A nanobody against Complexin-2

The target is Complexin-2 from Selenomonas, possibly a single domain of it: MALCYQPDQYPELLKSYMQEAYAALEHEDQHHYEMAVSKITMELKYLVKSHFLTDGEAEEMKSYFWGQVV

The starting binder is a nanobody (VHH) of 119 residues: QVKLQESGGGLVQPGGSLRLSCASSVPISSFNLLGWYRQAPGKQRELVAGIDRDDDTFYADSVKGRFTISRDDAKNTVFLQMNSLTTEDTAVYYCNAIKLSATDSSAYWGQGTQVTVSS

Backbone model:
Amino acid sequence: MALCYQPDQYPELLKSYMQEAYAALEHEDQHHYEMAVSKITMELKYLVKSHFLTDGEAEEMKSYFWGQVV
Amino acid sequence: QVKLQESGGGLVQPGGSLRLSCASSVPISSFNLLGWYRQAPGKQRELVAGIDRDDDTFYADSVKGRFTISRDDAKNTVFLQMNSLTTEDTAVYYCNAIKLSATDSSAYWGQGTQVTVSS
């Protein structure tokens, strides 16, 4: 099944955290999912400050990841 | 040893308001993320609201515009103001704090406070 966000399209730290989140979803691991999404949330803030992403792009990604049911 | 203690839950009528508090035994500035989750009977635990060190906030879509998270570092306390409550907001609400590091990450949870919205 295609992923909503493709990790290979993003810088290394965000890519790594996305891979952690997708793996946690696959294994139904709520604890690790919440931790991975927390890491994504903090990394997105850096990427917005560095102008790699807009605020809107970051908000959409946060809404997607926090909205997934594990 | 980190301890989080929630308070402020209770029984309220639809349309009413409650304010939850979460007291921390350590400075809340030591955490990367602070937040509130909730779990209703038979449902998965879900994020309600989060706040970071810079006071940037985020909310579940179901509570946007009705709930407000805030923090008071001097009091080591995180708050959740809940307005316009409906029966769908009935749940145990948990305070959560997250430390992120390059080598390890830790999550800390309170014991929860019951919020019941019933006519």

The site is mostly helical. The nanobody's CDR3 lies against target M35, S38, K39 and M42, its CDR2 against target T41, M42, K45 and W66, and its framework against target Q30, E34, W66 and V70. Numbering is sequential along each chain and follows no antibody scheme. All structures and binding outcomes here are computer predictions, not measurements. Each round mutates the template, the best nanobody so far.

The first round changes D to S at position 55 and I to V at position 98. The variant's predicted affinity is higher than the template's. Position 55 has no steady target contact either way, and the shorter V98 keeps target M35 but loses S38. The contacts do not explain the gain, but both mutations carry forward.

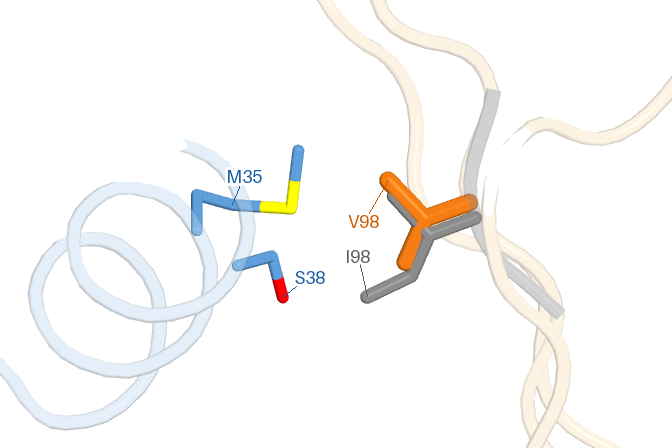
I to V at position 98 beside target M35 and S38, with the old side chain gray, the new one orange and target residues blue. Throughout, dashed lines are the polar contacts of just the one model drawn; the text follows the consensus of the predictions, so the two can differ.

Next come D to Y at position 52, F to M at 58 and L to Y at 100. This variant is expected to bind far more weakly, and it has no reliable modelled pose. D52 pairs with target K45, F58 rests on target W66, and L100 meets target K39 and M42. Losing the charge or the ring could each be costly. The template stays.

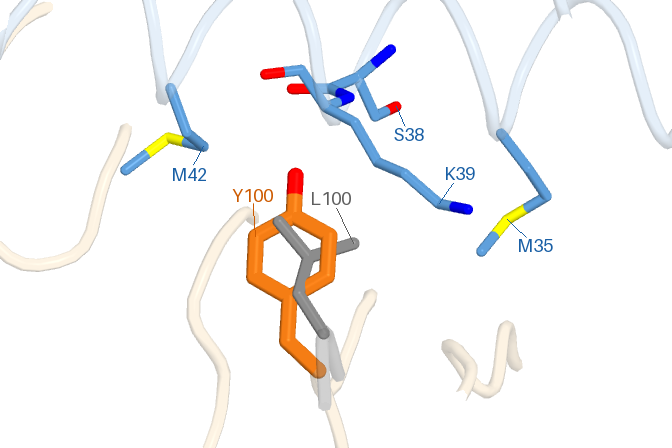
L to Y at position 100, overlaid on the earlier pose, near target M35, S38, K39 and M42.

With V to I at position 98, L to F at 100, D to Y at 104 and S to E at 105, predicted binding is enhanced. I98 and F100 keep their predecessors' partners, and Y104 makes no steady contact. Where serine only grazed the target, E105 packs against M35 and forms a salt bridge with K39, though near the like-charged E20. That bridge plausibly helps. All four mutations enter the template.

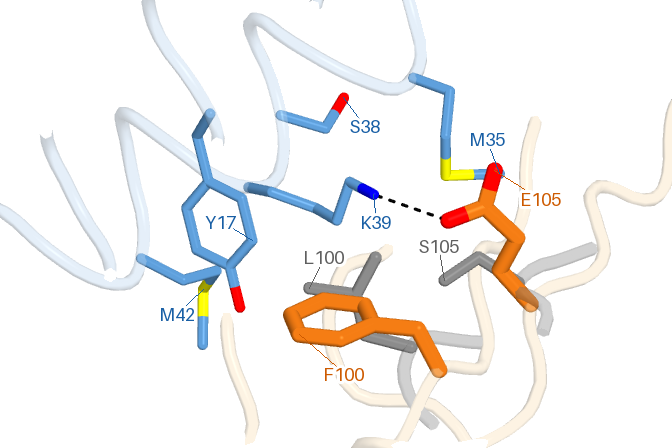
L to F at position 100 and S to E at 105, with target Y17, M35, K39 and M42.

For N to K at position 32 with F to S at 58, predicted affinity is far lower, and no dependable pose emerges. N32 only brushes target M42, whereas F58 lies against target W66, a nonpolar contact that serine can hardly replace. Neither mutation is kept.

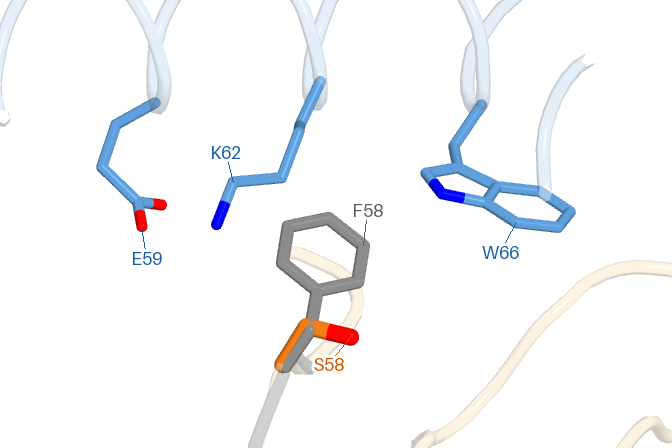
F to S at position 58, overlaid on the earlier pose, near target E59, K62 and W66.

A variant with L to M at position 33, D to W at 52 and D to Q at 56 is expected to bind far more weakly. Its placement is uncertain. L33 sits against target S38, and both aspartates pair with target K45, so removing two charges there is a likely cause. The template stands.

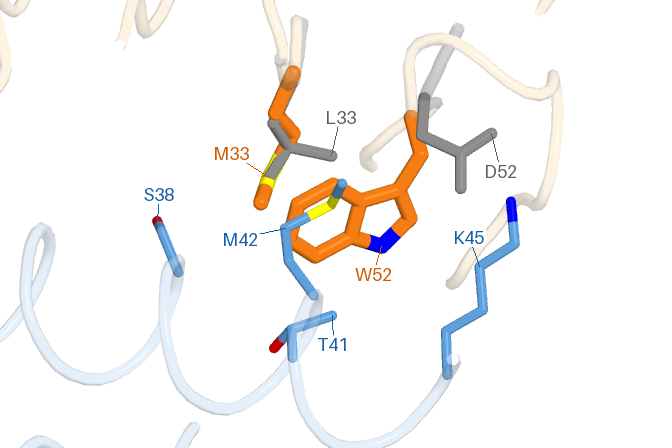
D to W at position 52 and L to M at 33, overlaid on the earlier pose, near target S38, M42 and K45.

With F to I at position 100 and S to A at 106, modelled binding is strengthened. The branched I100 adds target M35 to its contacts with K39 and M42, and the nanobody's E105 now also packs against that lysine. Position 106 still only skims M35. A snugger CDR3 may outweigh the packing lost at nanobody Q44 and D52. Both mutations are kept.

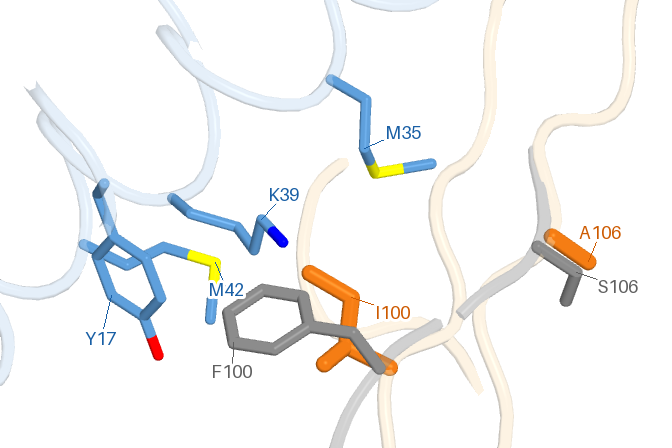
F to I at position 100 and S to A at 106, with target M35, K39 and M42.

The next round combines N to F at position 32, D to S at 52, D to N at 54 and I to G at 98. Predicted affinity falls steeply, with no trustworthy pose. The mutations remove two charges facing target K45 and the side chain covering target M35, and either loss might suffice. The template is unchanged.

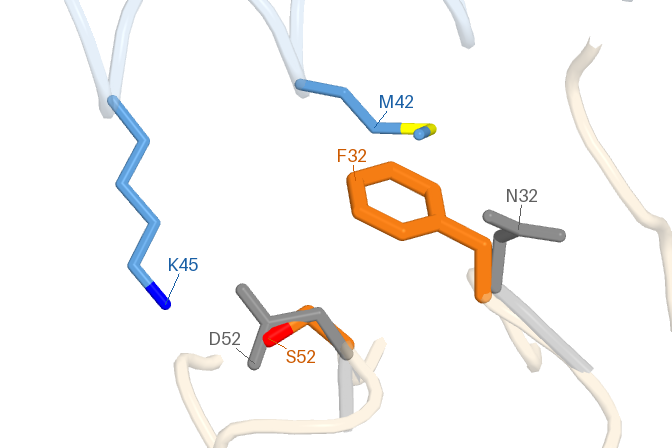
N to F at position 32 and D to S at 52, overlaid on the earlier pose, near target M42 and K45.

The variant with D to E at position 54 and Y to L at 59 is predicted to bind more weakly than the template. The longer E54 keeps the bridge to target K45 and adds one to K49, while position 59 has no steady contact before or after. The contacts leave the decline unexplained, and the pair is dropped.

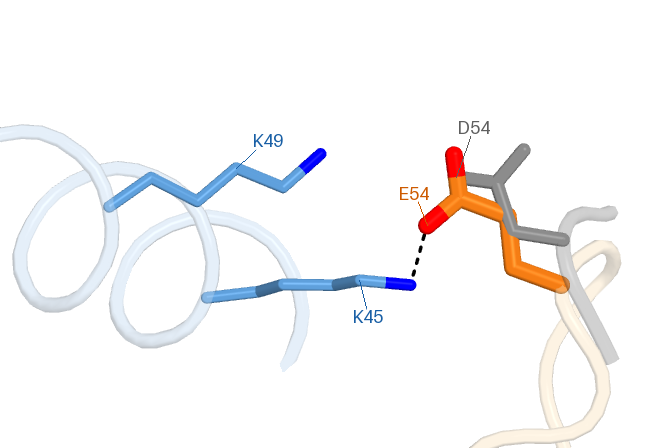
D to E at position 54, with target K45 and K49.

With D to E at position 52, I to V at 100 and E to Q at 105, predicted binding is greatly reduced. No pose is convincing. Glutamine cannot form the salt bridge to target K39, valine offers less surface to target M35 and M42, and E52 may be too long for its place by target K45. None is retained.

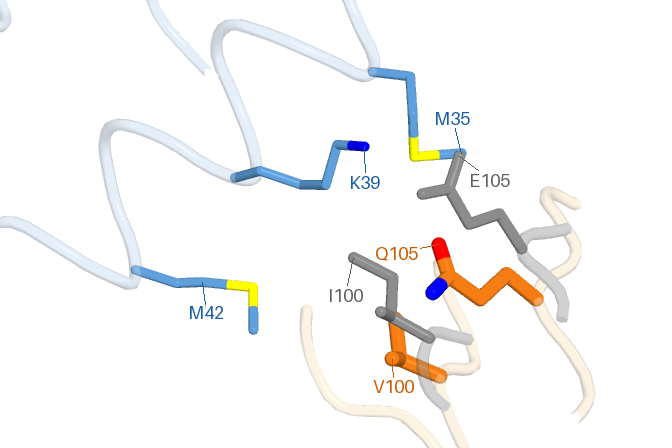
E to Q at position 105 and I to V at 100, overlaid on the earlier pose, near target M35, K39 and M42.

When D to E at position 52, F to L at 58 and I to L at 100 are combined, the computed affinity is far lower. Again the pose is unresolved. Earlier templates accommodate L100, so suspicion falls more on the lengthened acid by target K45 and the missing ring by target T41 and W66. The template stays.

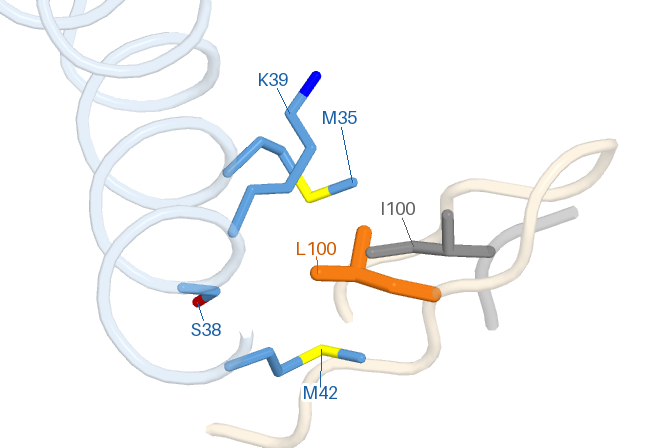
I to L at position 100, with target M35, S38, K39 and M42.

A variant with D to E at position 54 and I to F at 100 is predicted to bind more weakly. E54 again reaches target K45 and K49, while F100 gives up target M35. Both declines involving E54 suggest that its extra salt bridge brings little, though it is never tested alone. These mutations are set aside.

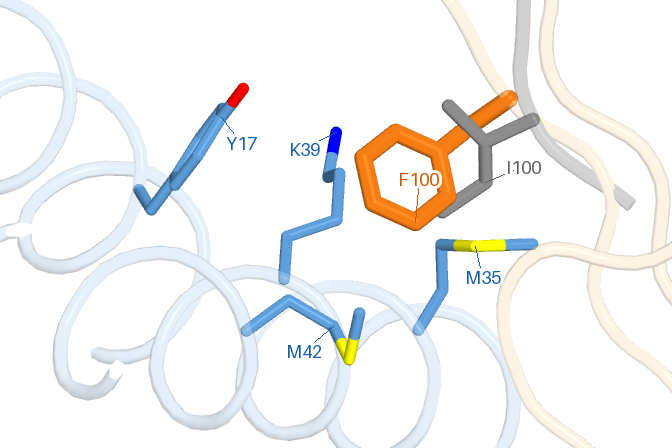
I to F at position 100, with target Y17, M35, K39 and M42.

With Y to L at position 59, K to Y at 99 and I to F at 100, binding is expected to improve. L59 gains a backbone hydrogen bond to target K62, Y99 just reaches target M35, and F100 loses M35 but keeps K39 and M42. Elsewhere, nanobody L33 gains target M42 and nanobody A60 gains target W66, while nanobody Y37 and R45 each lose a contact. L59 and F100 each appeared in a poorer variant alongside E54, so their value may depend on context. All three carry forward.

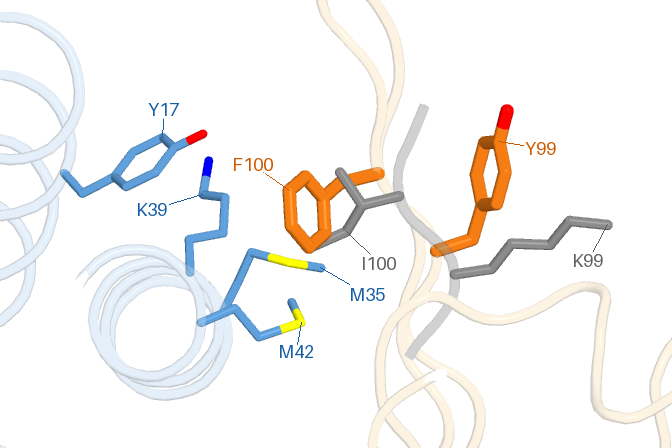
I to F at position 100 and K to Y at 99, with target Y17, M35, K39 and M42.

For L to A at position 33 with D to G at 56, modelled affinity is far lower, and the pose is uncertain. Alanine probably cannot span target S38 and M42 as leucine does, and glycine gives up both packing and charge against target K45. The template stands.

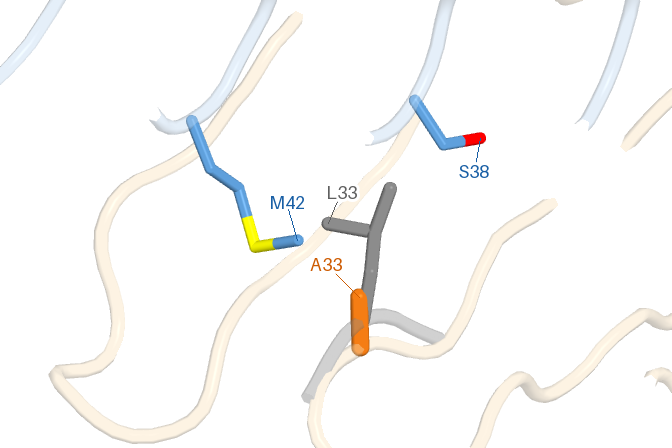
L to A at position 33, overlaid on the earlier pose, near target S38 and M42.

The variant with N to D at position 32, L to Y at 59, F to L at 100 and E to S at 105 is predicted to bind far more weakly. D32 barely reaches target M42, where asparagine packed, and L100 loses it altogether. S105 forfeits the bridge to target K39, and Y59 the hydrogen bond to target K62. These losses plausibly add up, and the variant is discarded.

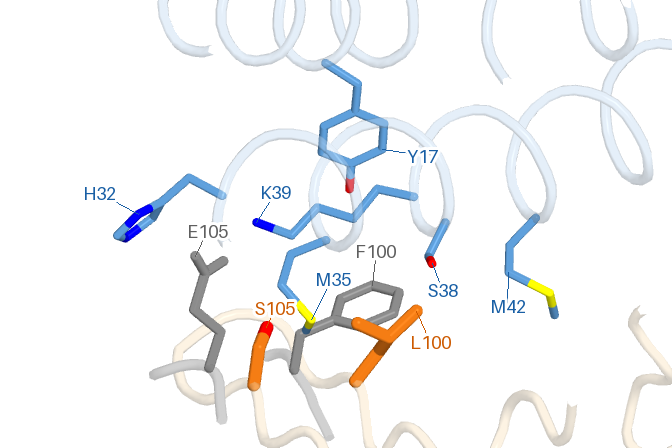
F to L at position 100 and E to S at 105, with target M35, K39 and M42.

With L to I at position 33, F to I at 58 and E to Y at 105, predicted binding is sharply reduced, without a credible pose. The mutations reshape the contact with target S38 and M42, remove the ring beside W66 and take away the charge facing K39. Their effects cannot be separated, and none is kept.

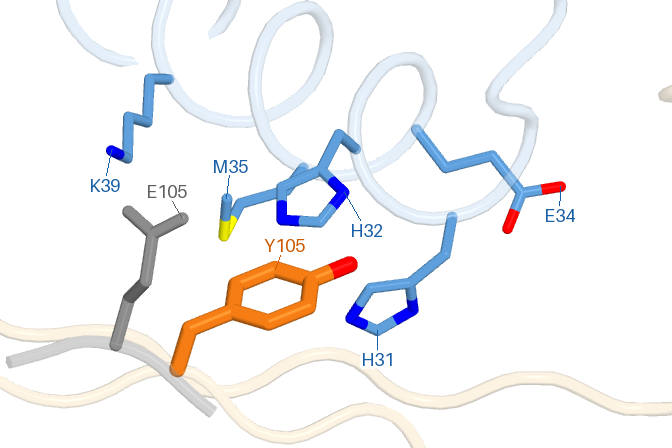
E to Y at position 105, with target H31, E34, M35 and K39.

Another round brings D to E at position 54, F to A at 58, F to T at 100 and A to E at 106. The computed affinity is far below the template's. No pose is secure, perhaps because small side chains replace both the ring on target T41 and W66 and the ring on target K39 and M42. The template stays.

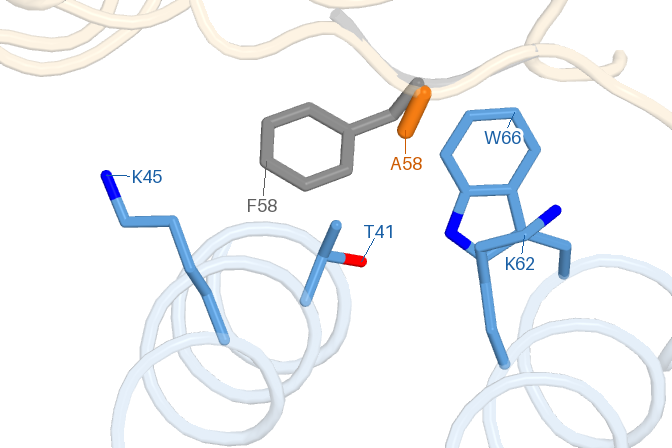
F to A at position 58, overlaid on the earlier pose, near target T41, K45, K62 and W66.

A variant with N to D at position 32, F to L at 100, E to S at 105 and A to S at 106 is expected to bind far more weakly. As before, packing on target M42 fades at positions 32 and 100, and the bridge to target K39 disappears. Position 106 still only grazes target M35. L59 is present this time, though without its hydrogen bond, which points to the three recurring mutations as the likely cause. The variant is dropped.

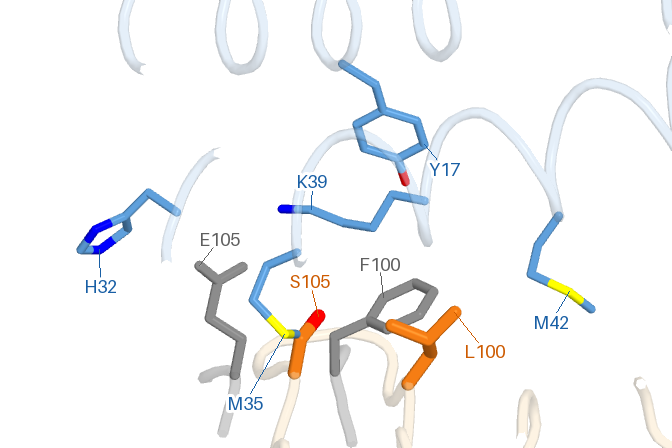
F to L at position 100 and E to S at 105, with target Y17, M35, K39 and M42.

The best design overall comes from the twelfth round. It has a confidently modelled interface and is predicted to bind far better than the start: QVKLQESGGGLVQPGGSLRLSCASSVPISSFNLLGWYRQAPGKQRELVAGIDRDSDTFLADSVKGRFTISRDDAKNTVFLQMNSLTTEDTAVYYCNAIYFSATYEAAYWGQGTQVTVSS

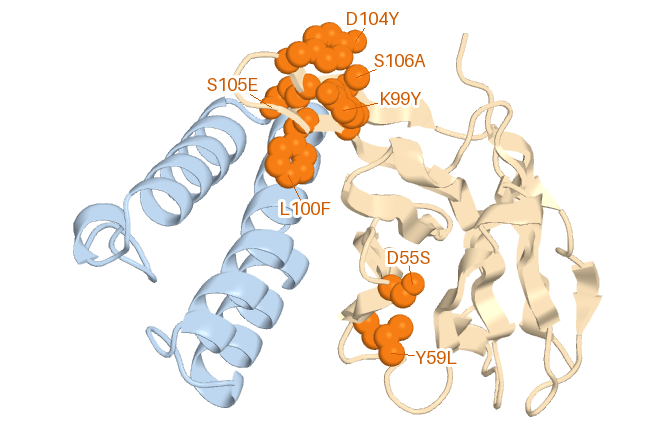
The final complex, with the target pale blue, the nanobody pale orange and side chains that differ from the start as orange spheres.

The predictions favor acids facing the target's lysines: aspartates at nanobody positions 52, 54 and 56 around K45, and glutamate at 105 against K39. They also favor nonpolar cover for the target's methionines, with leucine at nanobody position 33, isoleucine or valine at 98, and phenylalanine or isoleucine at 100. The nanobody's F58 rests on target T41 and W66, aided at W66 by framework L47 and A60. Framework R45 pairs with target E34 and Q44 holds target V70, though no round mutates them.

The predictions disfavor variants that neutralize or lengthen those three CDR2 aspartates, remove the ring at 58, replace L33 or N32, or give up the charge at 105. Every round changes several residues together, so these preferences are inferences from recurring patterns.